# Side-chain replacements in a minibinder against a DUF1795 domain-containing protein

The target was a bacterial DUF1795 domain-containing protein.

Target sequence: MDKMAIADVTISGVTFKAPSEWQFVPTEDFILARRDSRIGIFRISVMDSSTLINQTADELLKTAEKFFVNSKNPEPFDIKRPIPDASVFGAATYKVKESKRDFLTRIWYHSKSENLIFAAYGCPWHQRNEEVTQTELQECERMILTVQFGKEKKARQEKEG

Starting binder sequence: QSDRERLVFPSFYYADDDDDDDDDDDDIYIIALYFDLETKKFSGKLYRVDDDGVVLVYEKESDGSDDDSLDRIYDEMLLEISR

Structure prediction before any mutation:
């Protein structure tokens, strides 16, 4: 196989371009995804709220940090900062310490128009440097960075219901 | 369905399962934290992830809207995992 197959996955009015090895499990309120490696867990929240359209990059990061990172003094690394344009996209990685286990957690935010996505990938800290883990992190970031925000009416139109 | 101005943050948690005799893998939990933008109240749901899917195992709604209320919800989810 020269290249991994890429599929369009449309959920909650947005479309991700994901390798076919990713399995998506929608819940009522968020999207869960795992690759066949079963090393990490990718979690995606898609919101269609105009009240958040004015959130700054710093506010979006602090919000994602507050909810995704269980740390009193979060210390981000591998930070990706937004470039000023019609969207706000960024990311940061954290080591999250719990009583029994350390985790790597990378978070993403992407705000564009009236759409907002928060996402996170987590895995055991000791597996963070495995080649498969690094590939999954790159794939997650690509999915969130290149996500297509569809209008609600486009999703309704495809429903022949 | 619950697209009404609610922020949902599904946090990842990896628990060491010493009590599970038939499972070689650690249990994976998702702590989903919610913030209702209209009421300004927090809530949480605890899911267990296994080969068969995602199962809701606990939930709690906060009476408060401050950071202490969020911390209490999160800690309660951790206690449920640690049992």
């Amino acid at each position: 196989m020269d290249k991994m197959a890429i599929a369009d996955v449309t959920i909650s009015g947005v479309t991700f371009k994901a390798p076919s090895e990713w399995q998506f499990v929608p819940t009522e309120d968020f999207i869960l995804a795992r690759r066949d490696s079963r090393i990490g867990i990718f979690r995606i929240s898609v919101m269609d709220s105009s009240t958040l359209i004015n959130q700054t990059a710093d506010e979006l990061l602090k919000t994602a940090e507050k909810f995704f990172v269980n740390s009193k003094n979060p210390e981000p690394f591998d930070i990706k900062r937004p470039i000023p344009d019609a969207s706000v996209f960024g990311a940061a990685t954290y080591k999250v310490k719990e009583s029994k286990r350390d985790f790597l957690t990378r978070i993403w935010y992407h705000s564009k128009s009236e759409n907002l996505i928060f996402a996170a990938y987590g895995c055991p800290w000791h597996q963070r440097n495995e080649e498969v883990t690094q590939t999954e992190l790159q794939e997650c970031e690509r999915m969130i960075l290149t996500v297509q925000f569809g209008k609600e009416k486009k999703a309704r139109q495809e429903k022949e219901g | 369905q619950s697209d009404r101005e609610r922020l949902v943050f599904p946090s990842f948690y990896y628990a060491d399962d010493d009590d599970d005799d038939d499972d070689d893998d650690d249990d994976i939990y998702i702590i989903a934290l919610y913030f209702d933008l209209e009421t300004k109240k927090f809530s949480g749901k605890l899911y267990r992830v296994d080969d068969d899917g995602v199962v809701l195992v606990y939930e709690k709604e906060s009476d408060g809207s401050d950071d202490d209320s969020l911390d209490r919800i999160y800690d309660e989810m951790l206690l449920e995992i640690s049992r």

Every structure and binding effect described here was predicted by computation rather than measured.

## 1. Y74R

The replacement Y74R strengthened the modelled interaction. Tyr74, on the binder's helix, had rested against target Asn70. Arginine kept that contact and added a hydrogen bond to the backbone of target Lys66, a plausible benefit of a long, flexible hydrogen-bond donor. The binder also shifted, and its Phe12 moved away from target Arg43 and Gly122 toward Glu98. This became the working design.

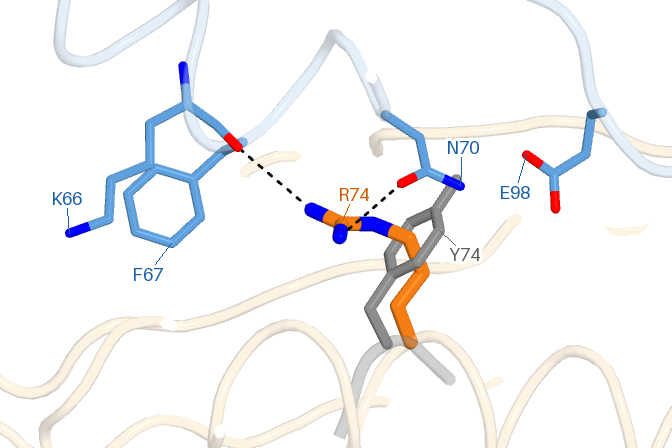
Y74R near target Lys66, Phe67 and Asn70, with the old side chain in gray, the new one in orange and target residues in blue. Dashes in these pictures mark polar contacts in a single prediction; the text counts only contacts that most of the models share.

## 2. E5D and L33R

Together, E5D and L33R were predicted to be harmful and were discarded. Binder loop residue Glu5 had lain near the like-charged target Asp48, whereas aspartate made no lasting contact. On the second strand, Arg33 retained leucine's contact with target Phe67 and hydrogen-bonded to its backbone. Placing a charge against this aromatic residue may have cost more than the bond returned, but the second replacement and a shift in pose left the cause uncertain.

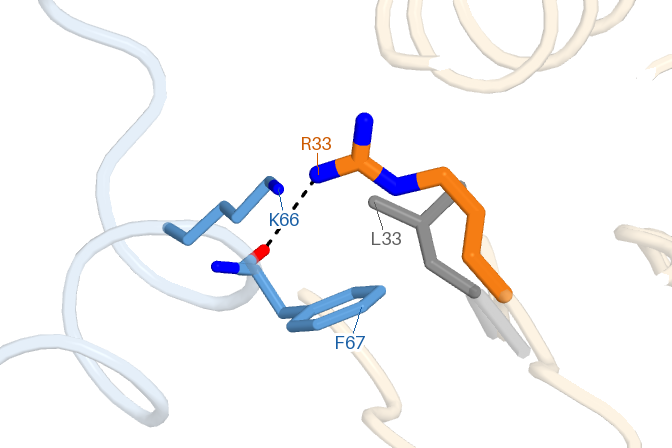
L33R beside target Lys66 and Phe67.

## 3. F9V and L78M

With F9V and L78M, the modelled interaction became weaker, so neither was kept. Phe9, on the binder's first strand, had nestled among target Thr63, Phe67, Phe68 and Phe118. The smaller valine no longer reached Thr63, and the binder moved. Helix position 78 only grazed the target around Glu98 with either side chain, making poorer filling of the aromatic site the likelier explanation.

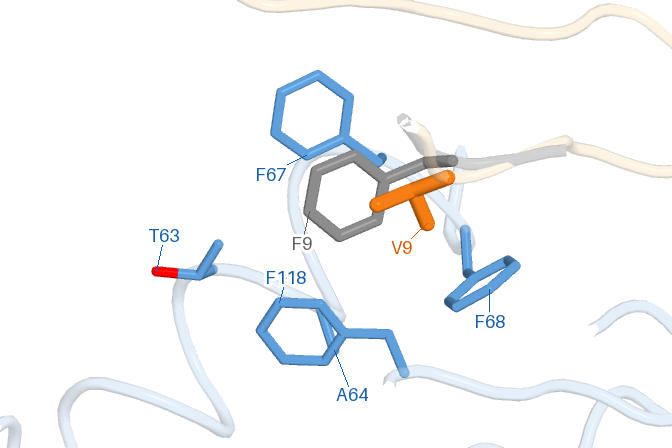
F9V among target Thr63, Phe67, Phe68 and Phe118.

## 4. D3H and F12L

The pair D3H and F12L was predicted to be helpful. Binder loop position 3 had no stable target contact before or after. On the first strand, Phe12 had been lying against target Glu98, whereas leucine settled among Ile41, Arg43, Phe103 and Gly122. Nearby, binder Tyr14 gained contacts with target Cys123 and Pro124. A compact hydrophobic side chain probably suited this pocket, although F12L was not tested alone. Both replacements joined Y74R in the working design.

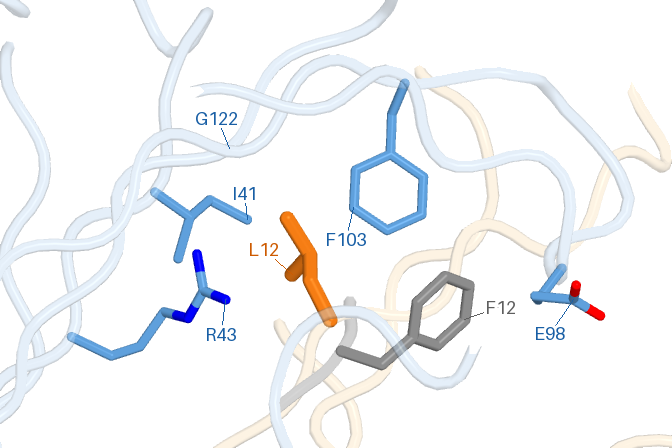
F12L with target Ile41, Arg43, Glu98, Phe103 and Gly122.

## 5. P10Y and L70I

Introducing P10Y and L70I made the modelled interaction far weaker, and the pair was rejected. First-strand Pro10 had sat against target Phe30, Arg43 and Phe68, its backbone hydrogen-bonded to Arg43. Tyrosine kept those neighbours and bonded to the backbone of target Asp29, but lost the bond to Arg43. On the binder's helix, Ile70 gave up leucine's contact with target Phe67. Either loss could have contributed.

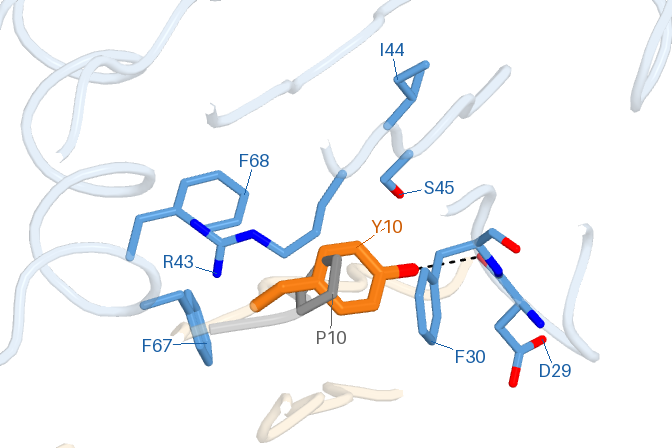
P10Y surrounded by target Asp29, Phe30, Arg43, Ser45 and Phe68.

## 6. L12T and A15W

The prediction for L12T with A15W, both on the first strand, was a weaker interaction. Binder Thr12 left the pocket that leucine had occupied and lay against target Glu98, perhaps because it was too small and polar. Trp15 reached target Pro124, where alanine had merely brushed Lys100, but binder Tyr14 lost contact with target Phe103. The working design stayed as it was.

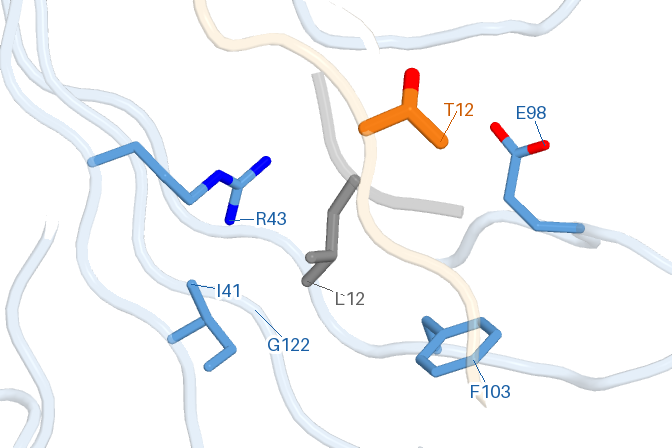
L12T shown with target Ile41, Arg43, Glu98, Phe103 and Gly122.

## 7. P10S and D50T

P10S combined with D50T was predicted to be very harmful and was not retained. Binder Ser10 hydrogen-bonded to target Arg43 and Phe67 but lacked proline's nonpolar contacts with Phe30 and Phe68. The pose changed, and the backbone of binder Val8 lost its bond to target Ser45. Binder loop position 50 lost only a glancing contact with target Arg34. This suggested that extra hydrogen bonds could not substitute for proline's shape and rigidity, though D50T may have played a part.

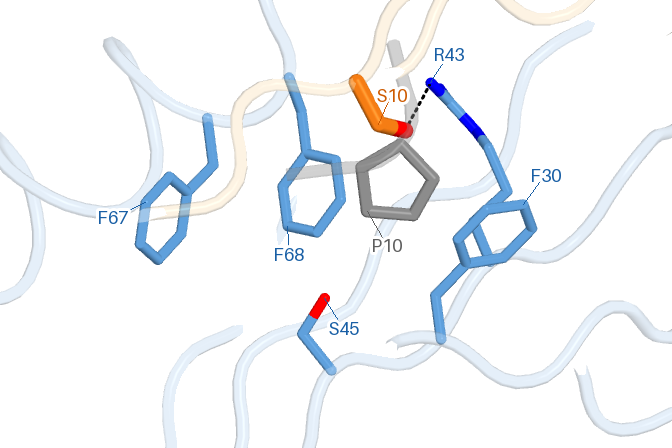
P10S near target Phe30, Arg43, Phe67 and Phe68.

## 8. S2I

On its own, S2I left the modelled interaction about as strong as before. Near the binder's amino terminus, serine had made no persistent contact, and isoleucine only skimmed target Asp48, a poor partner for a hydrophobic group. New hydrogen bonds from binder Glu5 to target Ser50 brought no evident advantage, and the working design kept Ser2.

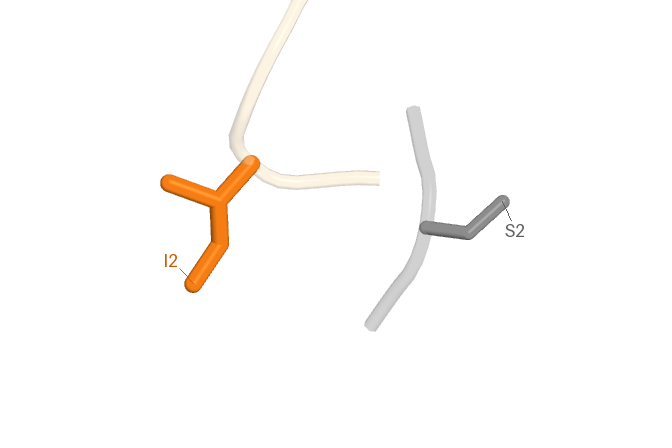
S2I, with the old binder laid onto the new pose and no target residue close enough to be drawn.

## 9. E5P

E5P was predicted to be harmless but offered no gain, and it was not adopted. Binder Glu5 had made only marginal contact with target Thr51, and proline formed no steady contact. This loop side chain appeared to contribute little.

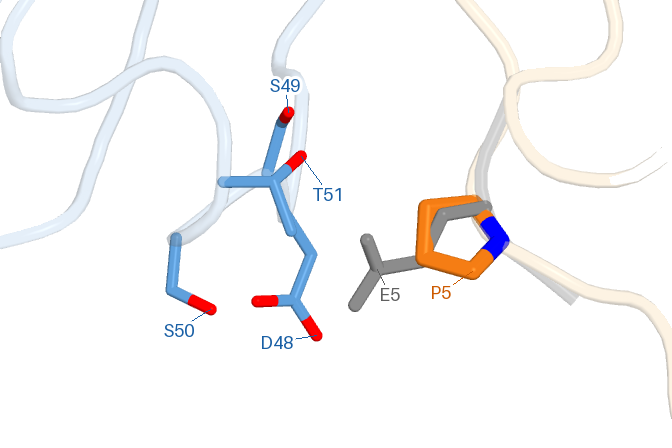
E5P alongside target Asp48, Ser49, Ser50 and Thr51.

## 10. F9I and G53S

A weaker modelled interaction followed from F9I and G53S, and both were dropped. Like valine before it, binder Ile9 touched target Phe67, Phe68 and Phe118 but fell short of Thr63. Binder loop position 53 lost just a faint contact with target Val25, so suspicion again fell on removal of the aromatic ring.

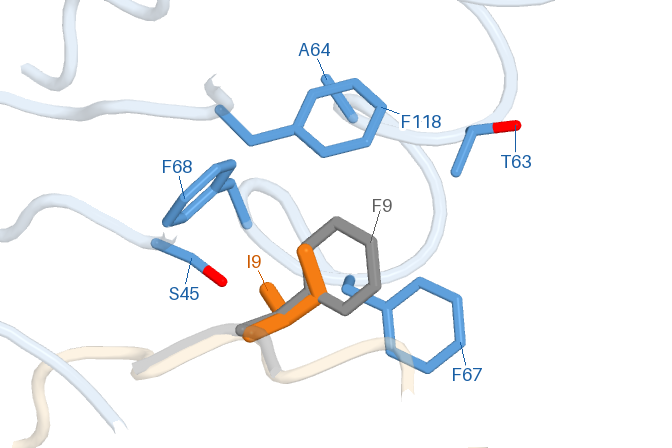
F9I with target Thr63, Phe67, Phe68 and Phe118.

## 11. D26E and F35H

Predicted binding was essentially unchanged by D26E and F35H. At binder loop position 26, glutamate preserved the salt bridge to target Arg101, though not aspartate's close packing against it. Second-strand position 35 stayed at the fringe of target Phe67. Conserving the negative charge seemed sufficient, and neither replacement was carried forward.

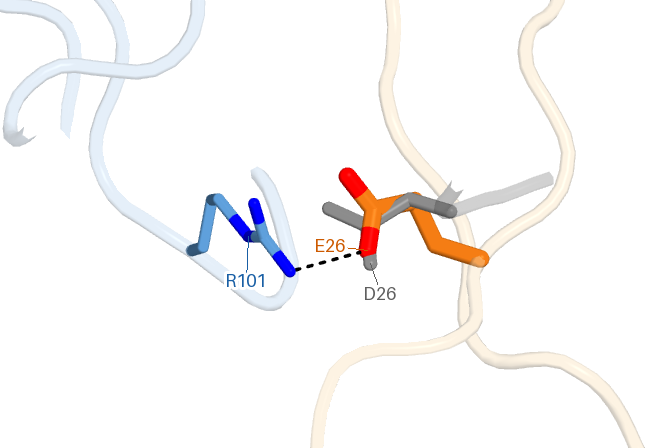
D26E next to target Arg101.

## 12. I28V and Y34H

The second-strand replacements I28V and Y34H were neutral in the prediction and were set aside. Binder Val28 still met target Ile41, while His34 stayed against target Asp29 without tyrosine's hydrogen bond. That bond therefore appeared dispensable, at least in this combination.

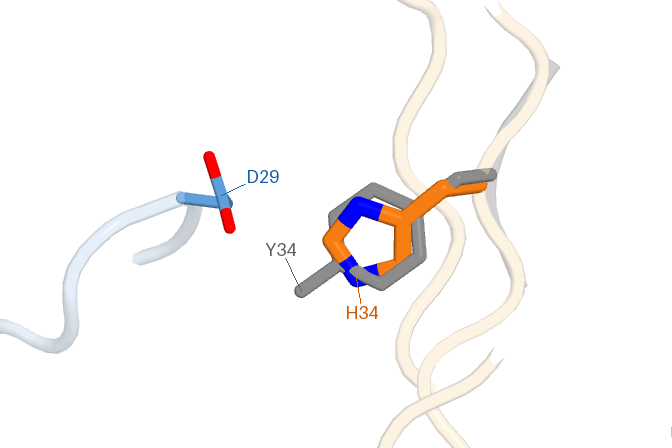
Y34H beside target Asp29.

## 13. D51Y

D51Y made no appreciable difference to the modelled interaction. This binder loop aspartate had lightly touched target Gln23 and Arg38, and tyrosine lay more fully against Arg38. Aromatic rings can pair well with arginine, but this contact apparently added little, so Asp51 remained.

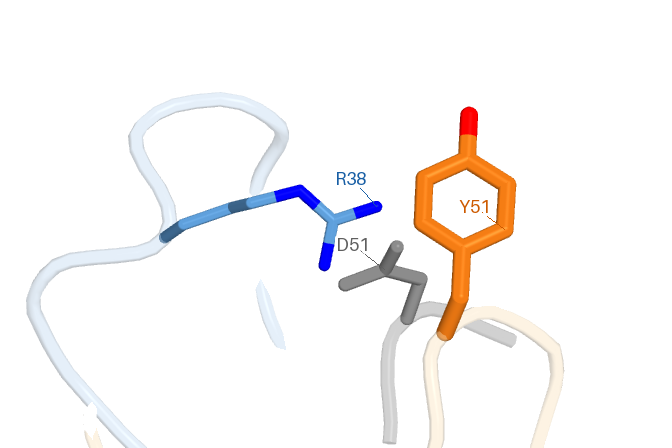
D51Y near target Arg38.

## 14. L7A and L12F

Making L7A together with the reversion L12F was predicted to be harmful. First-strand Ala7 maintained leucine's contact with target Met47. Binder Phe12, however, lay against target Asn70, outside the pocket that leucine had filled. This agreed with design 4 in favoring leucine, although the smaller side chain at position 7 may also have mattered. The working design kept both leucines.

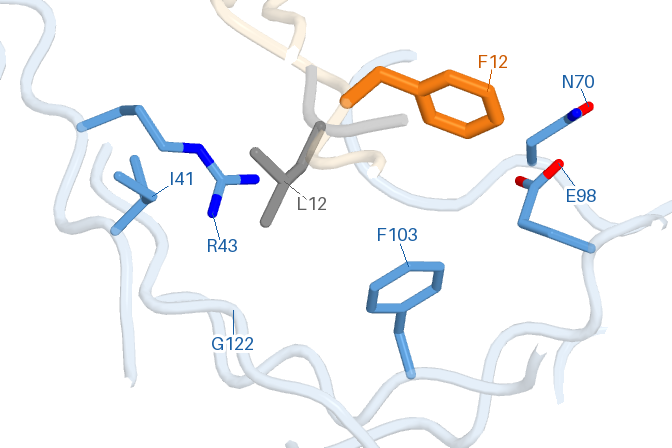
L12F with target Ile41, Arg43, Asn70, Phe103 and Gly122.

## 15. F9L

The single replacement F9L weakened the modelled interaction and was rejected. Leucine reached the same target residues as phenylalanine, including Thr63, so loss of that contact could not explain every result at position 9. Elsewhere, binder Ser11 and Phe42 lost their contacts with target Phe67, and binder Arg6 lost its salt bridge to target Asp29. The broad, flat ring probably fitted the target's aromatic cluster better than any of the aliphatic side chains tried.

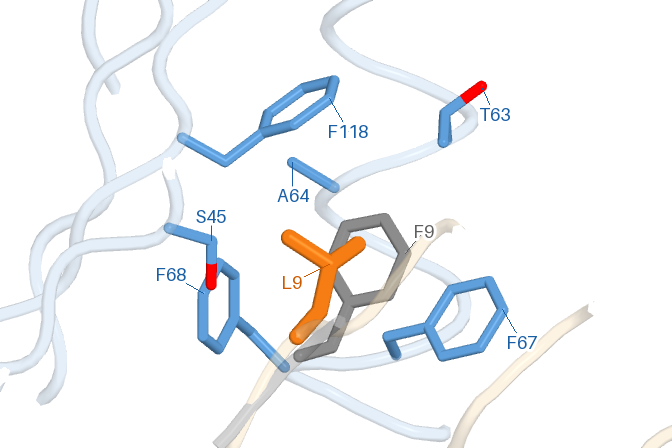
F9L amid target Thr63, Phe67, Phe68 and Phe118.

## The final design and what the target favored

Design 4, carrying D3H, F12L and Y74R, was the best overall. Its modelled interaction was far stronger than that of the starting binder, and its interface was predicted with confidence.

Final binder sequence: QSHRERLVFPSLYYADDDDDDDDDDDDIYIIALYFDLETKKFSGKLYRVDDDGVVLVYEKESDGSDDDSLDRIRDEMLLEISR

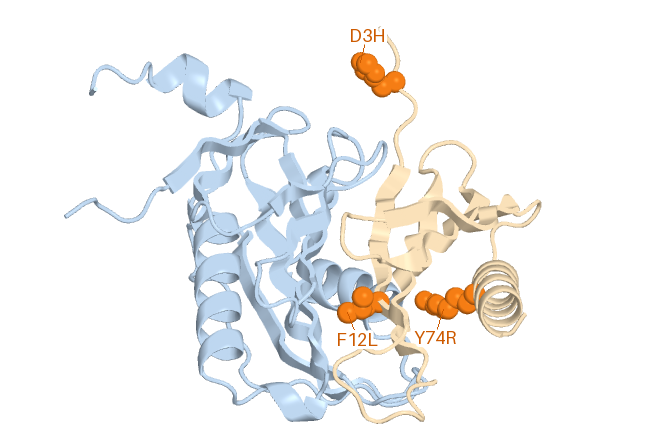
The final complex, with the target in pale blue, the binder in pale orange and side chains that differ from the start as orange spheres.

The predictions favored an interface built around the binder's first strand: phenylalanine at position 9 against target Phe67, Phe68 and Phe118; proline at 10 against target Phe30, Arg43 and Phe68; and leucine at 12 in the target pocket lined by Ile41 and Phe103. On the helix, they favored arginine at 74, bonded to the backbone of target Lys66. Single replacements supported the choices at 9 and 74, whereas those at 10 and 12 were inferred from pairs. Binder Tyr14, never varied, and an acidic residue at 26 extended the interface to target Arg101.

The changes to avoid, by these predictions, were aliphatic residues at binder position 9 and, less certainly, loss of Pro10, threonine or phenylalanine at 12, and arginine at 33. Replacements confined to the binder's peripheral loops were tolerated but brought no predicted gain.